# Mutational trials of a nanobody against a Pseudoramibacter DUF2513 domain-containing protein

Target sequence: MKLNNDCVRDILLCIEGLSFGQTLEIPDLLNAYPQYSEDELTYTCLKLSEANLIECQIYTYINMSVPGISRIMDLTSEGHQFINKIRDKTVWAKIKSKLPEAVINSIPALIQAINSLAMK

Starting binder, a nanobody numbered sequentially along its chain: QVQLQESGGGLVQAGGSLRLSCAASGSKVGVSTLGWYRQAPGKQRELLASIAGGGSTNYADSVKDRFTISRDNAKNTVYLQINSLKPEDTAVYYCNSIYRYSDDEYEEYWGQGTQVTVSS

Predicted structure:
């Protein structure tokens, strides 16, 4: 599954909007952003967690080919730094227009590209 | 476990406007898709407009130029502004809440309705 950068930003903004002690489940994201499938939301959360931008509880059963997410808890410090660079819609549109095609396939590559663009 | 209460209906002359309100309470209403439907006597209930938890809107073609949906998540309230009213807009207007557990599974709740009557 290809990474959707708008889905990344939407998930990060949703988690940032939580009050302290509140958490999300995948259905909450599905209802907030009905343009994304359950699979796309789950995949994107897993990639954000692997990149240490969010904290979530992941579960597996013996029969599962991919992990599930039981709870999405918070942004990490790195997640906060990242969302600060892309929160503004106009800034985000400019960043997307300048991203190399090769970068859009991974969160670490996306972070590095955005950091390079934001320093300019 | 979701409760919906409509208000703001009434008698209005053709060409007039009304603002309908729906107060929502219960589990997950802040991220649920909220919507407005209407049912005229002897007709099927029809979707007019909906607004997702993330703010995206959808309108029936028949009303998109005259009706505006909005939500206030702080009050858990959804509004329908209905302008340029015609006698054929006379109906009971219903608020609706949908929460999706997956791509294929959802729960749906309805309010009691508010009467809108448009005189010529």

All structures and binding outcomes were computed, and none was checked by experiment.

## Trial 1

When Y99V+S102R was applied to CDR3, predicted binding stayed level with the template (the best design so far, here the starting binder), which was retained. Binder Y99 had packed against target P27 and N31 and hydrogen-bonded to target D28, whereas valine only grazed N31. Binder R102 formed a salt bridge with target E38, possibly offsetting that loss.

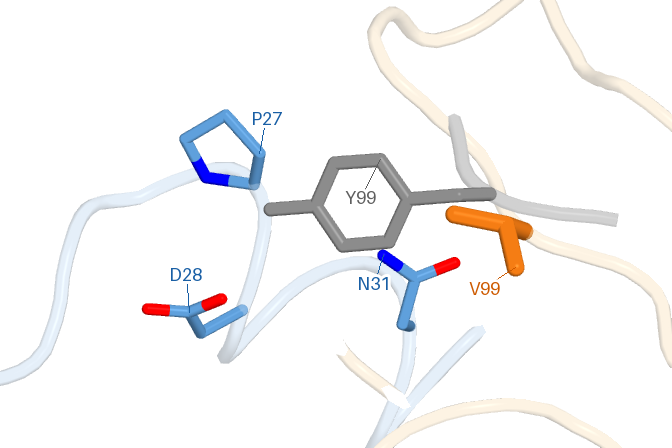
Y99V beside target P27, D28 and N31, with the old side chain gray, the new one orange and target residues blue. Dashes in these pictures mark polar contacts in a single prediction; the description keeps to bonds found in a majority of the models.

## Trial 2

With Y101M+S102R, the binder was predicted to hold the target about as firmly, and the template stayed. Binder M101, like the tyrosine, made only glancing contact. Binder R102 again paired with target E38, but the salt bridge from binder K28 to target E25 disappeared, so one charge pair may simply have replaced another.

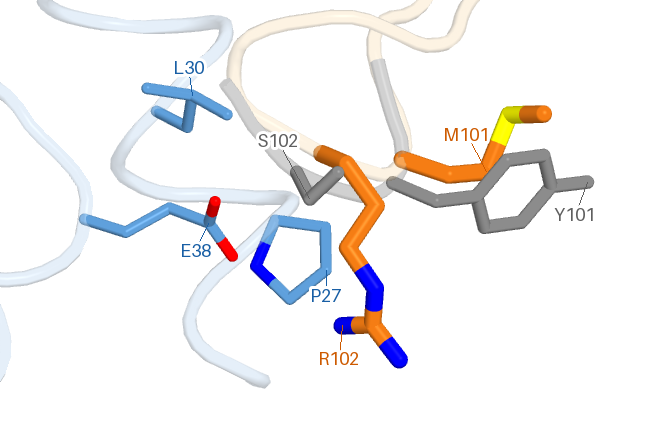
S102R and Y101M with target P27, L30 and E38.

## Trial 3

Variant S27N+Y99W had higher predicted affinity and became the template. Binder position 27, in CDR1, made no stable contact before or after. Binder W99 gave up the tyrosine's hydrogen bonds to target D28 but packed across target P27, D28 and N31, while binder D103 gained packing against target S37. The broader indole ring was the likelier contributor, although it was not tested alone.

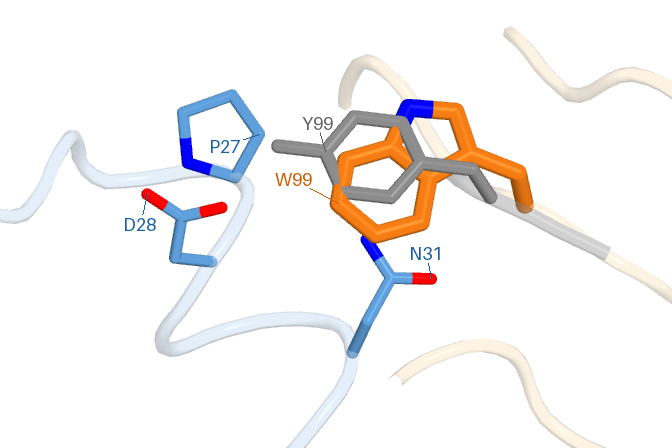
Y99W with target P27, D28 and N31.

## Trial 4

Introduced into the template, Y101F+D103E produced no net change in predicted binding and was not kept. Binder F101 remained peripheral. Binder E103 reproduced the aspartate's packing against target S37 and E38 and its hydrogen bonds with E38, but still placed one negative charge near another. Both conservative mutations appeared tolerated, despite a lost backbone hydrogen bond between binder G53 and target N31.

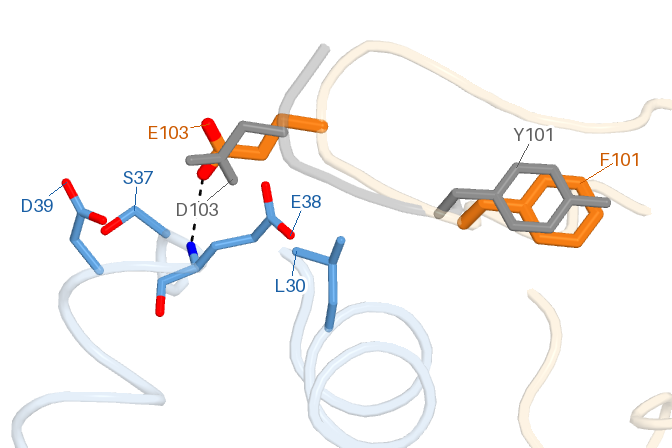
D103E and Y101F with target L30, S37, E38 and D39.

## Trial 5

The predicted consequence of G54R+I98P was greatly weakened binding, and the pair was discarded. No reliable complex could be modelled. Binder G54, in CDR2, had formed a backbone hydrogen bond with target A32, a close approach that may leave no room for arginine. Binder I98 had only brushed target N31, but proline could have distorted the base of CDR3.

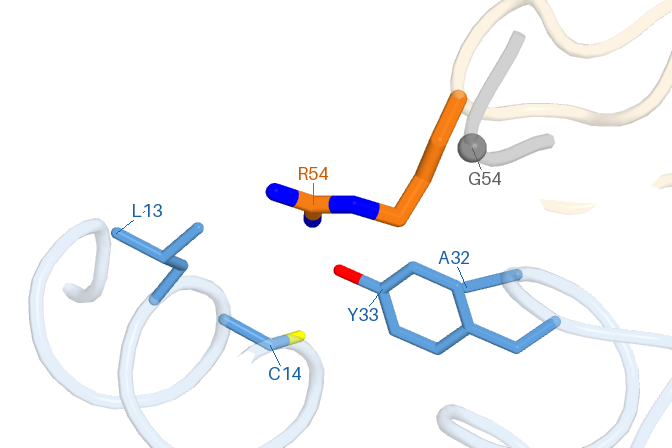
G54R laid onto the earlier design's pose, with target L13, C14, A32 and Y33.

## Trial 6

When V31F+I98E was applied, predicted binding rose, and this variant became the template. In CDR1, binder V31 had scarcely reached target N31, whereas phenylalanine packed against target L24 and D28. Binder E98 was as marginal to the interface as the isoleucine. The gain therefore plausibly came from the ring covering nonpolar surface beyond the reach of valine.

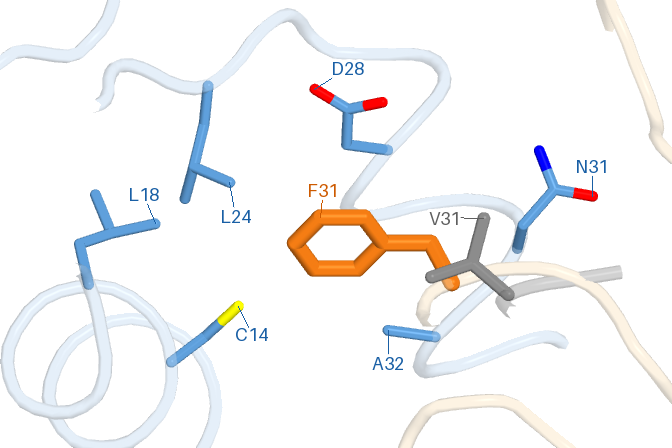
V31F with target C14, L18, L24, D28, N31 and A32.

## Trial 7

With G53S+W99L, the modelled binder held the target less firmly, and the template was retained. Binder S53, like the glycine, lay only lightly against target N31 and A32. Binder L99 lost the tryptophan's packing on target P27, D28 and N31, and binder K28 lost its salt bridge to target E25. Leucine probably covered too little of this helical surface, although the serine may also have contributed.

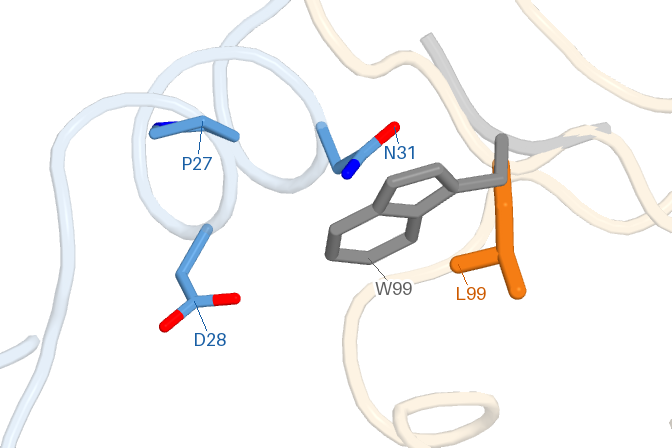
W99L with target P27, D28 and N31.

## Trial 8

Variant F31W+S102D had lower predicted affinity and was set aside. Binder W31 kept target L24 and reached C14 and A32, but no longer packed on D28. Binder K28 also lost its packing on target D28 and its salt bridge to E25, suggesting that the larger ring shifted CDR1. Binder D102 made little contact, though its charge may have been unfavorable near target E38.

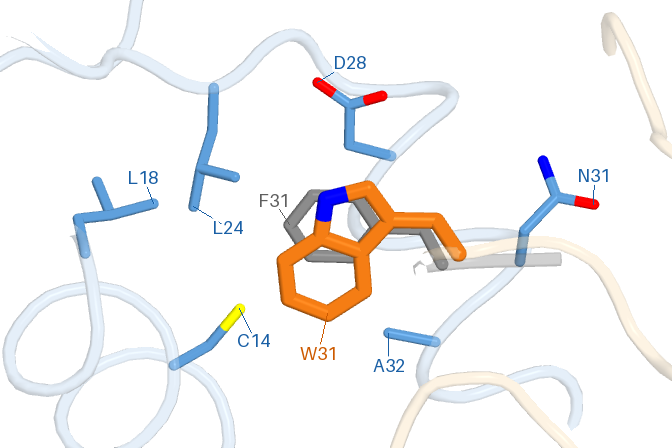
F31W with target C14, L18, L24, D28, N31 and A32.

## Trial 9

Introduced into the template, S102I+D103S left predicted binding about the same and was not adopted. Binder I102 packed against target P27 and E38, which serine had hardly reached. Binder S103 lost all stable contact, including the aspartate's hydrogen bonds with target E38. The new packing, relief of charge repulsion and a new backbone hydrogen bond from binder F31 to target A32 may have balanced that loss.

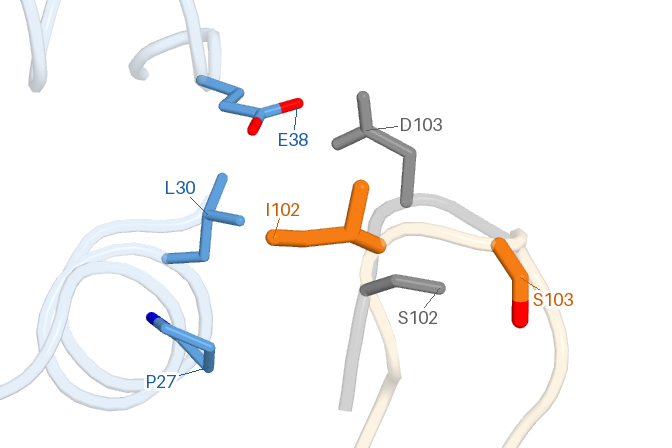
D103S and S102I with target P27, L30 and E38, the old binder laid onto the new pose.

## Trial 10

The computed consequence of K28N+R100H was much weaker binding, so the template stood. The variant could not be placed on the target with confidence. Binder K28 had formed salt bridges with target E25 and D28, while binder R100 had packed on target L30 and hydrogen-bonded through its backbone to N31. Removing two positive charges facing an acidic surface may have been responsible.

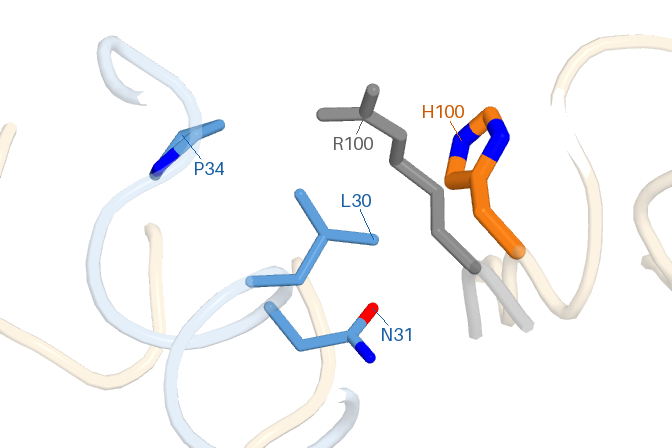
R100H laid onto the earlier design's pose, with target L30, N31 and P34.

## Trial 11

When R100L+S102L was applied, predicted binding stayed flat, and the template was unchanged. Binder L100 lost the arginine's packing on target L30 but kept the backbone hydrogen bond to target N31, so that bond did not require arginine. Binder L102 packed on target P27 and E38, and binder F31 gained contacts with target C14 and A32. These gains perhaps compensated for binder D103 losing its hydrogen bonds with target E38.

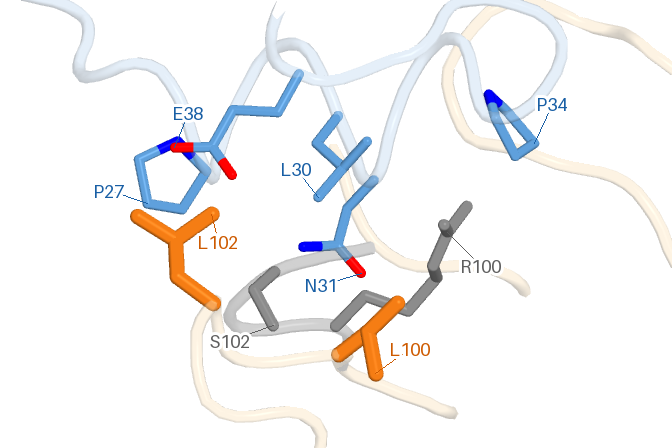
R100L and S102L with target P27, L30, N31, P34 and E38.

## Trial 12

With A52S+D103T, the binder was expected to hold the target less firmly, and neither mutation was kept. Binder S52, in CDR2, preserved the alanine's packing on target P34 and added a hydrogen bond to the backbone of target A32. Binder T103 lost the aspartate's packing and hydrogen bonds around target S37 and E38. Unlike in trial 9, no hydrophobic residue at binder position 102 compensated, which might explain the decline.

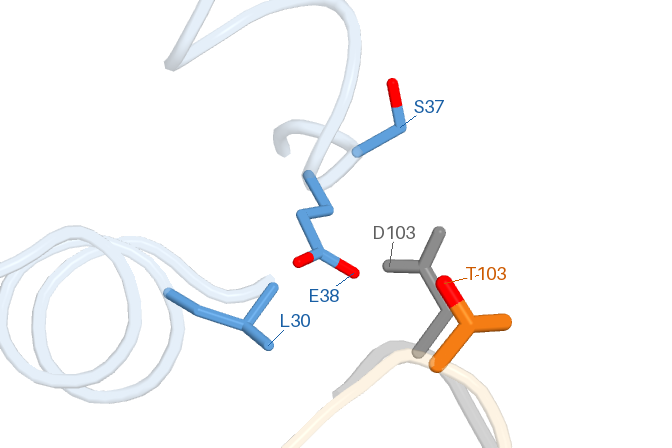
D103T with target L30, S37 and E38.

## Trial 13

Variant K28S+G53F had far lower predicted affinity and was dropped. It yielded no dependable binding geometry. Serine at binder position 28 could not supply the lysine's salt bridges to target E25 and D28. Phenylalanine at binder position 53 added bulk where glycine had skimmed target N31 and A32. Either mutation could have disrupted the interface.

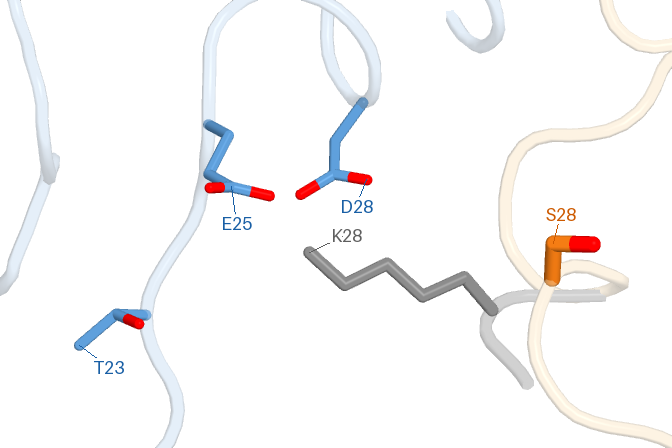
K28S laid onto the earlier design's pose, with target T23, E25 and D28.

## Trial 14

Introduced into the template, R100G+D103S produced a loss in predicted binding and was not carried forward. Binder G100 retained the backbone hydrogen bond to target N31 but no longer packed on L30, and binder S103 lost contact with target S37 and E38. Similar losses had been tolerated alongside isoleucine or leucine at binder position 102, but here CDR3 gained no replacement packing.

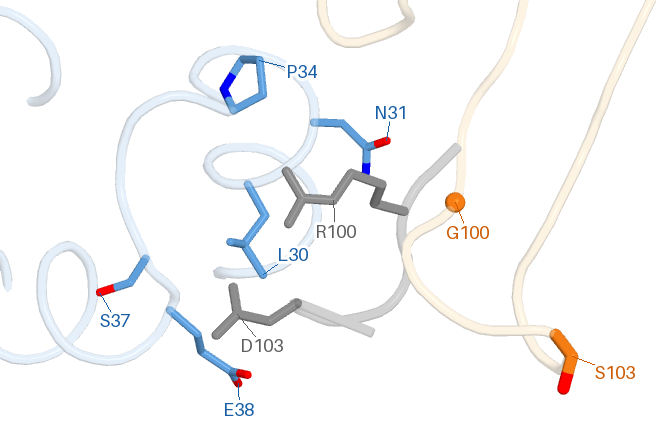
R100G and D103S with target L30, N31, P34, S37 and E38.

## Trial 15

The predicted consequence of G54V+R100M was sharply weakened binding, and the template remained. No trustworthy complex emerged to show the new contacts. Binder position 100, beside target L30 and N31, had accepted leucine in trial 11, so suspicion fell mainly on binder V54. Its branched side chain may have obstructed the backbone approach to target A32.

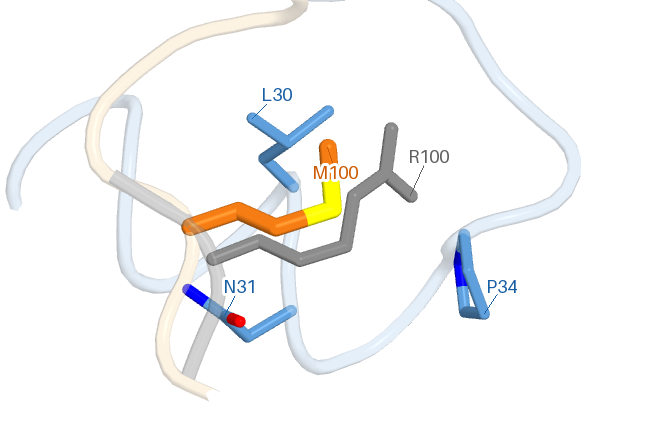
R100M with target L30, N31 and P34.

## Trial 16

When G30F+Y101G was applied, predicted binding rose markedly, and the variant became the template. Binder G30 had made no stable contact, whereas phenylalanine packed against target C14, A32 and Y33. Binder G101 removed a ring that had contributed little contact.

Elsewhere in CDR1, F31 reached target C14, N27 hydrogen-bonded to target Q22, and K28 exchanged its salt bridge with target E25 for a hydrogen bond to the backbone of target T23. Binder K28 and R100 lost packing on target D28 and L30, respectively. Adjacent phenylalanines covering one hydrophobic patch probably drove the gain, though G30F was not isolated.

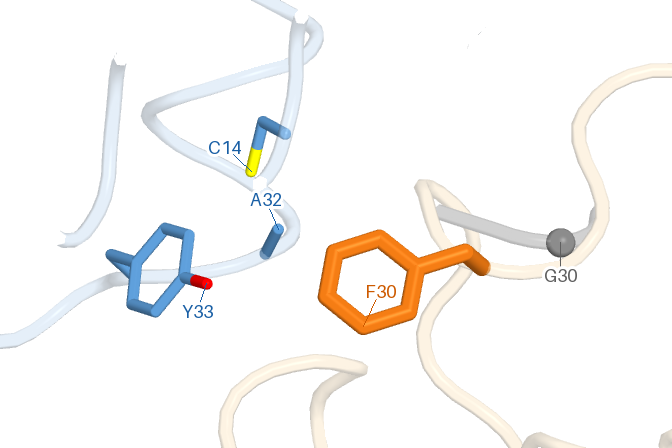
G30F with target C14, A32 and Y33.

## Trial 17

With F31L+G53D, the binder was predicted to hold the target far less firmly, and the template was kept. The modelled placement was unreliable. Binder F31 had spanned target C14, L18, L24, D28 and A32, a surface that leucine would probably cover less fully. Binder D53 also introduced charge and bulk next to target A32.

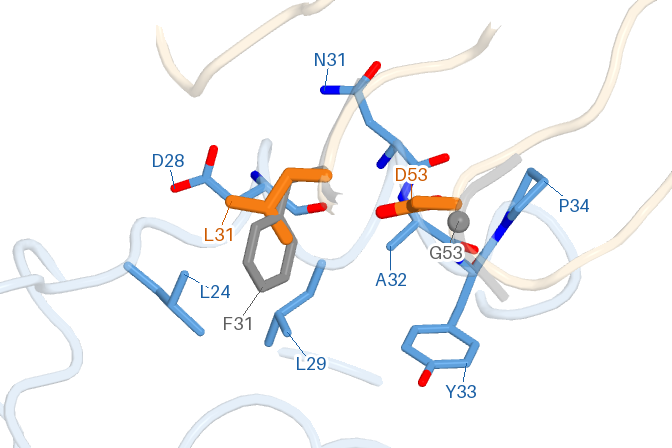
F31L and G53D laid onto the earlier design's pose, with target L24, D28, L29, N31, A32, Y33 and P34.

## Trial 18

Variant F30W+F31M had much lower predicted affinity and was not retained. Binder W30 packed only on target C14, losing A32 and Y33, while binder M31 kept target L24, D28 and A32 but lost C14 and L18. Binder N27, A52 and S56 also lost contacts with target Q22, A32 and P34, respectively. Shape thus seemed to matter beyond hydrophobicity alone.

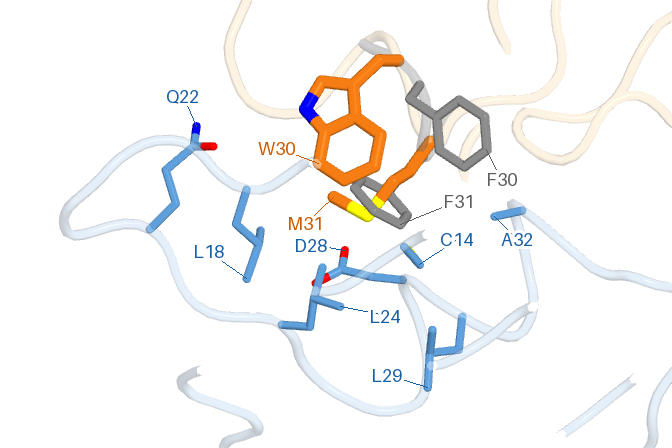
F31M and F30W with target C14, L18, Q22, L24, D28, L29 and A32.

## Final design and target preferences

The best design came from trial 16 and carried S27N+G30F+V31F+I98E+Y99W+Y101G. Its interface was modelled with confidence, and its predicted binding far exceeded that of the starting binder.

Final sequence: QVQLQESGGGLVQAGGSLRLSCAASGNKVFFSTLGWYRQAPGKQRELLASIAGGGSTNYADSVKDRFTISRDNAKNTVYLQINSLKPEDTAVYYCNSEWRGSDDEYEEYWGQGTQVTVSS

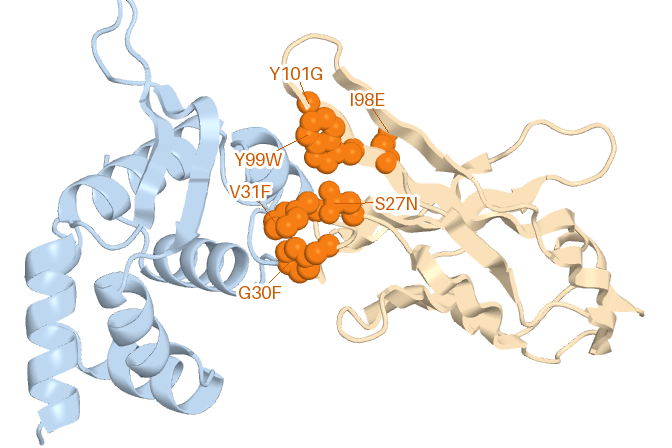
The final complex, with the target pale blue, the binder pale orange and side chains differing from the start as orange spheres.

The predictions favored three aromatic binder residues: F30 against target C14, A32 and Y33; F31 against target C14, L18, L24, D28 and A32; and W99 against target P27, D28 and N31. They also favored a positive K28 paired with target D28, and a compact CDR2, with A52 and S56 against target P34 and G54 hydrogen-bonded to the backbone of target A32. Binder N27 added a hydrogen bond to target Q22, and position 100 a backbone hydrogen bond to target N31. Binder positions 101 to 103 were more permissive, although giving up D103's contacts without new packing fared poorly.

The predictions disfavored variants that replaced binder K28, G53 or G54, put proline at 98, swapped F31 or W99 for aliphatic residues, or enlarged either phenylalanine to tryptophan. Because every mutation was tested in a pair, these position-level preferences remained inferences.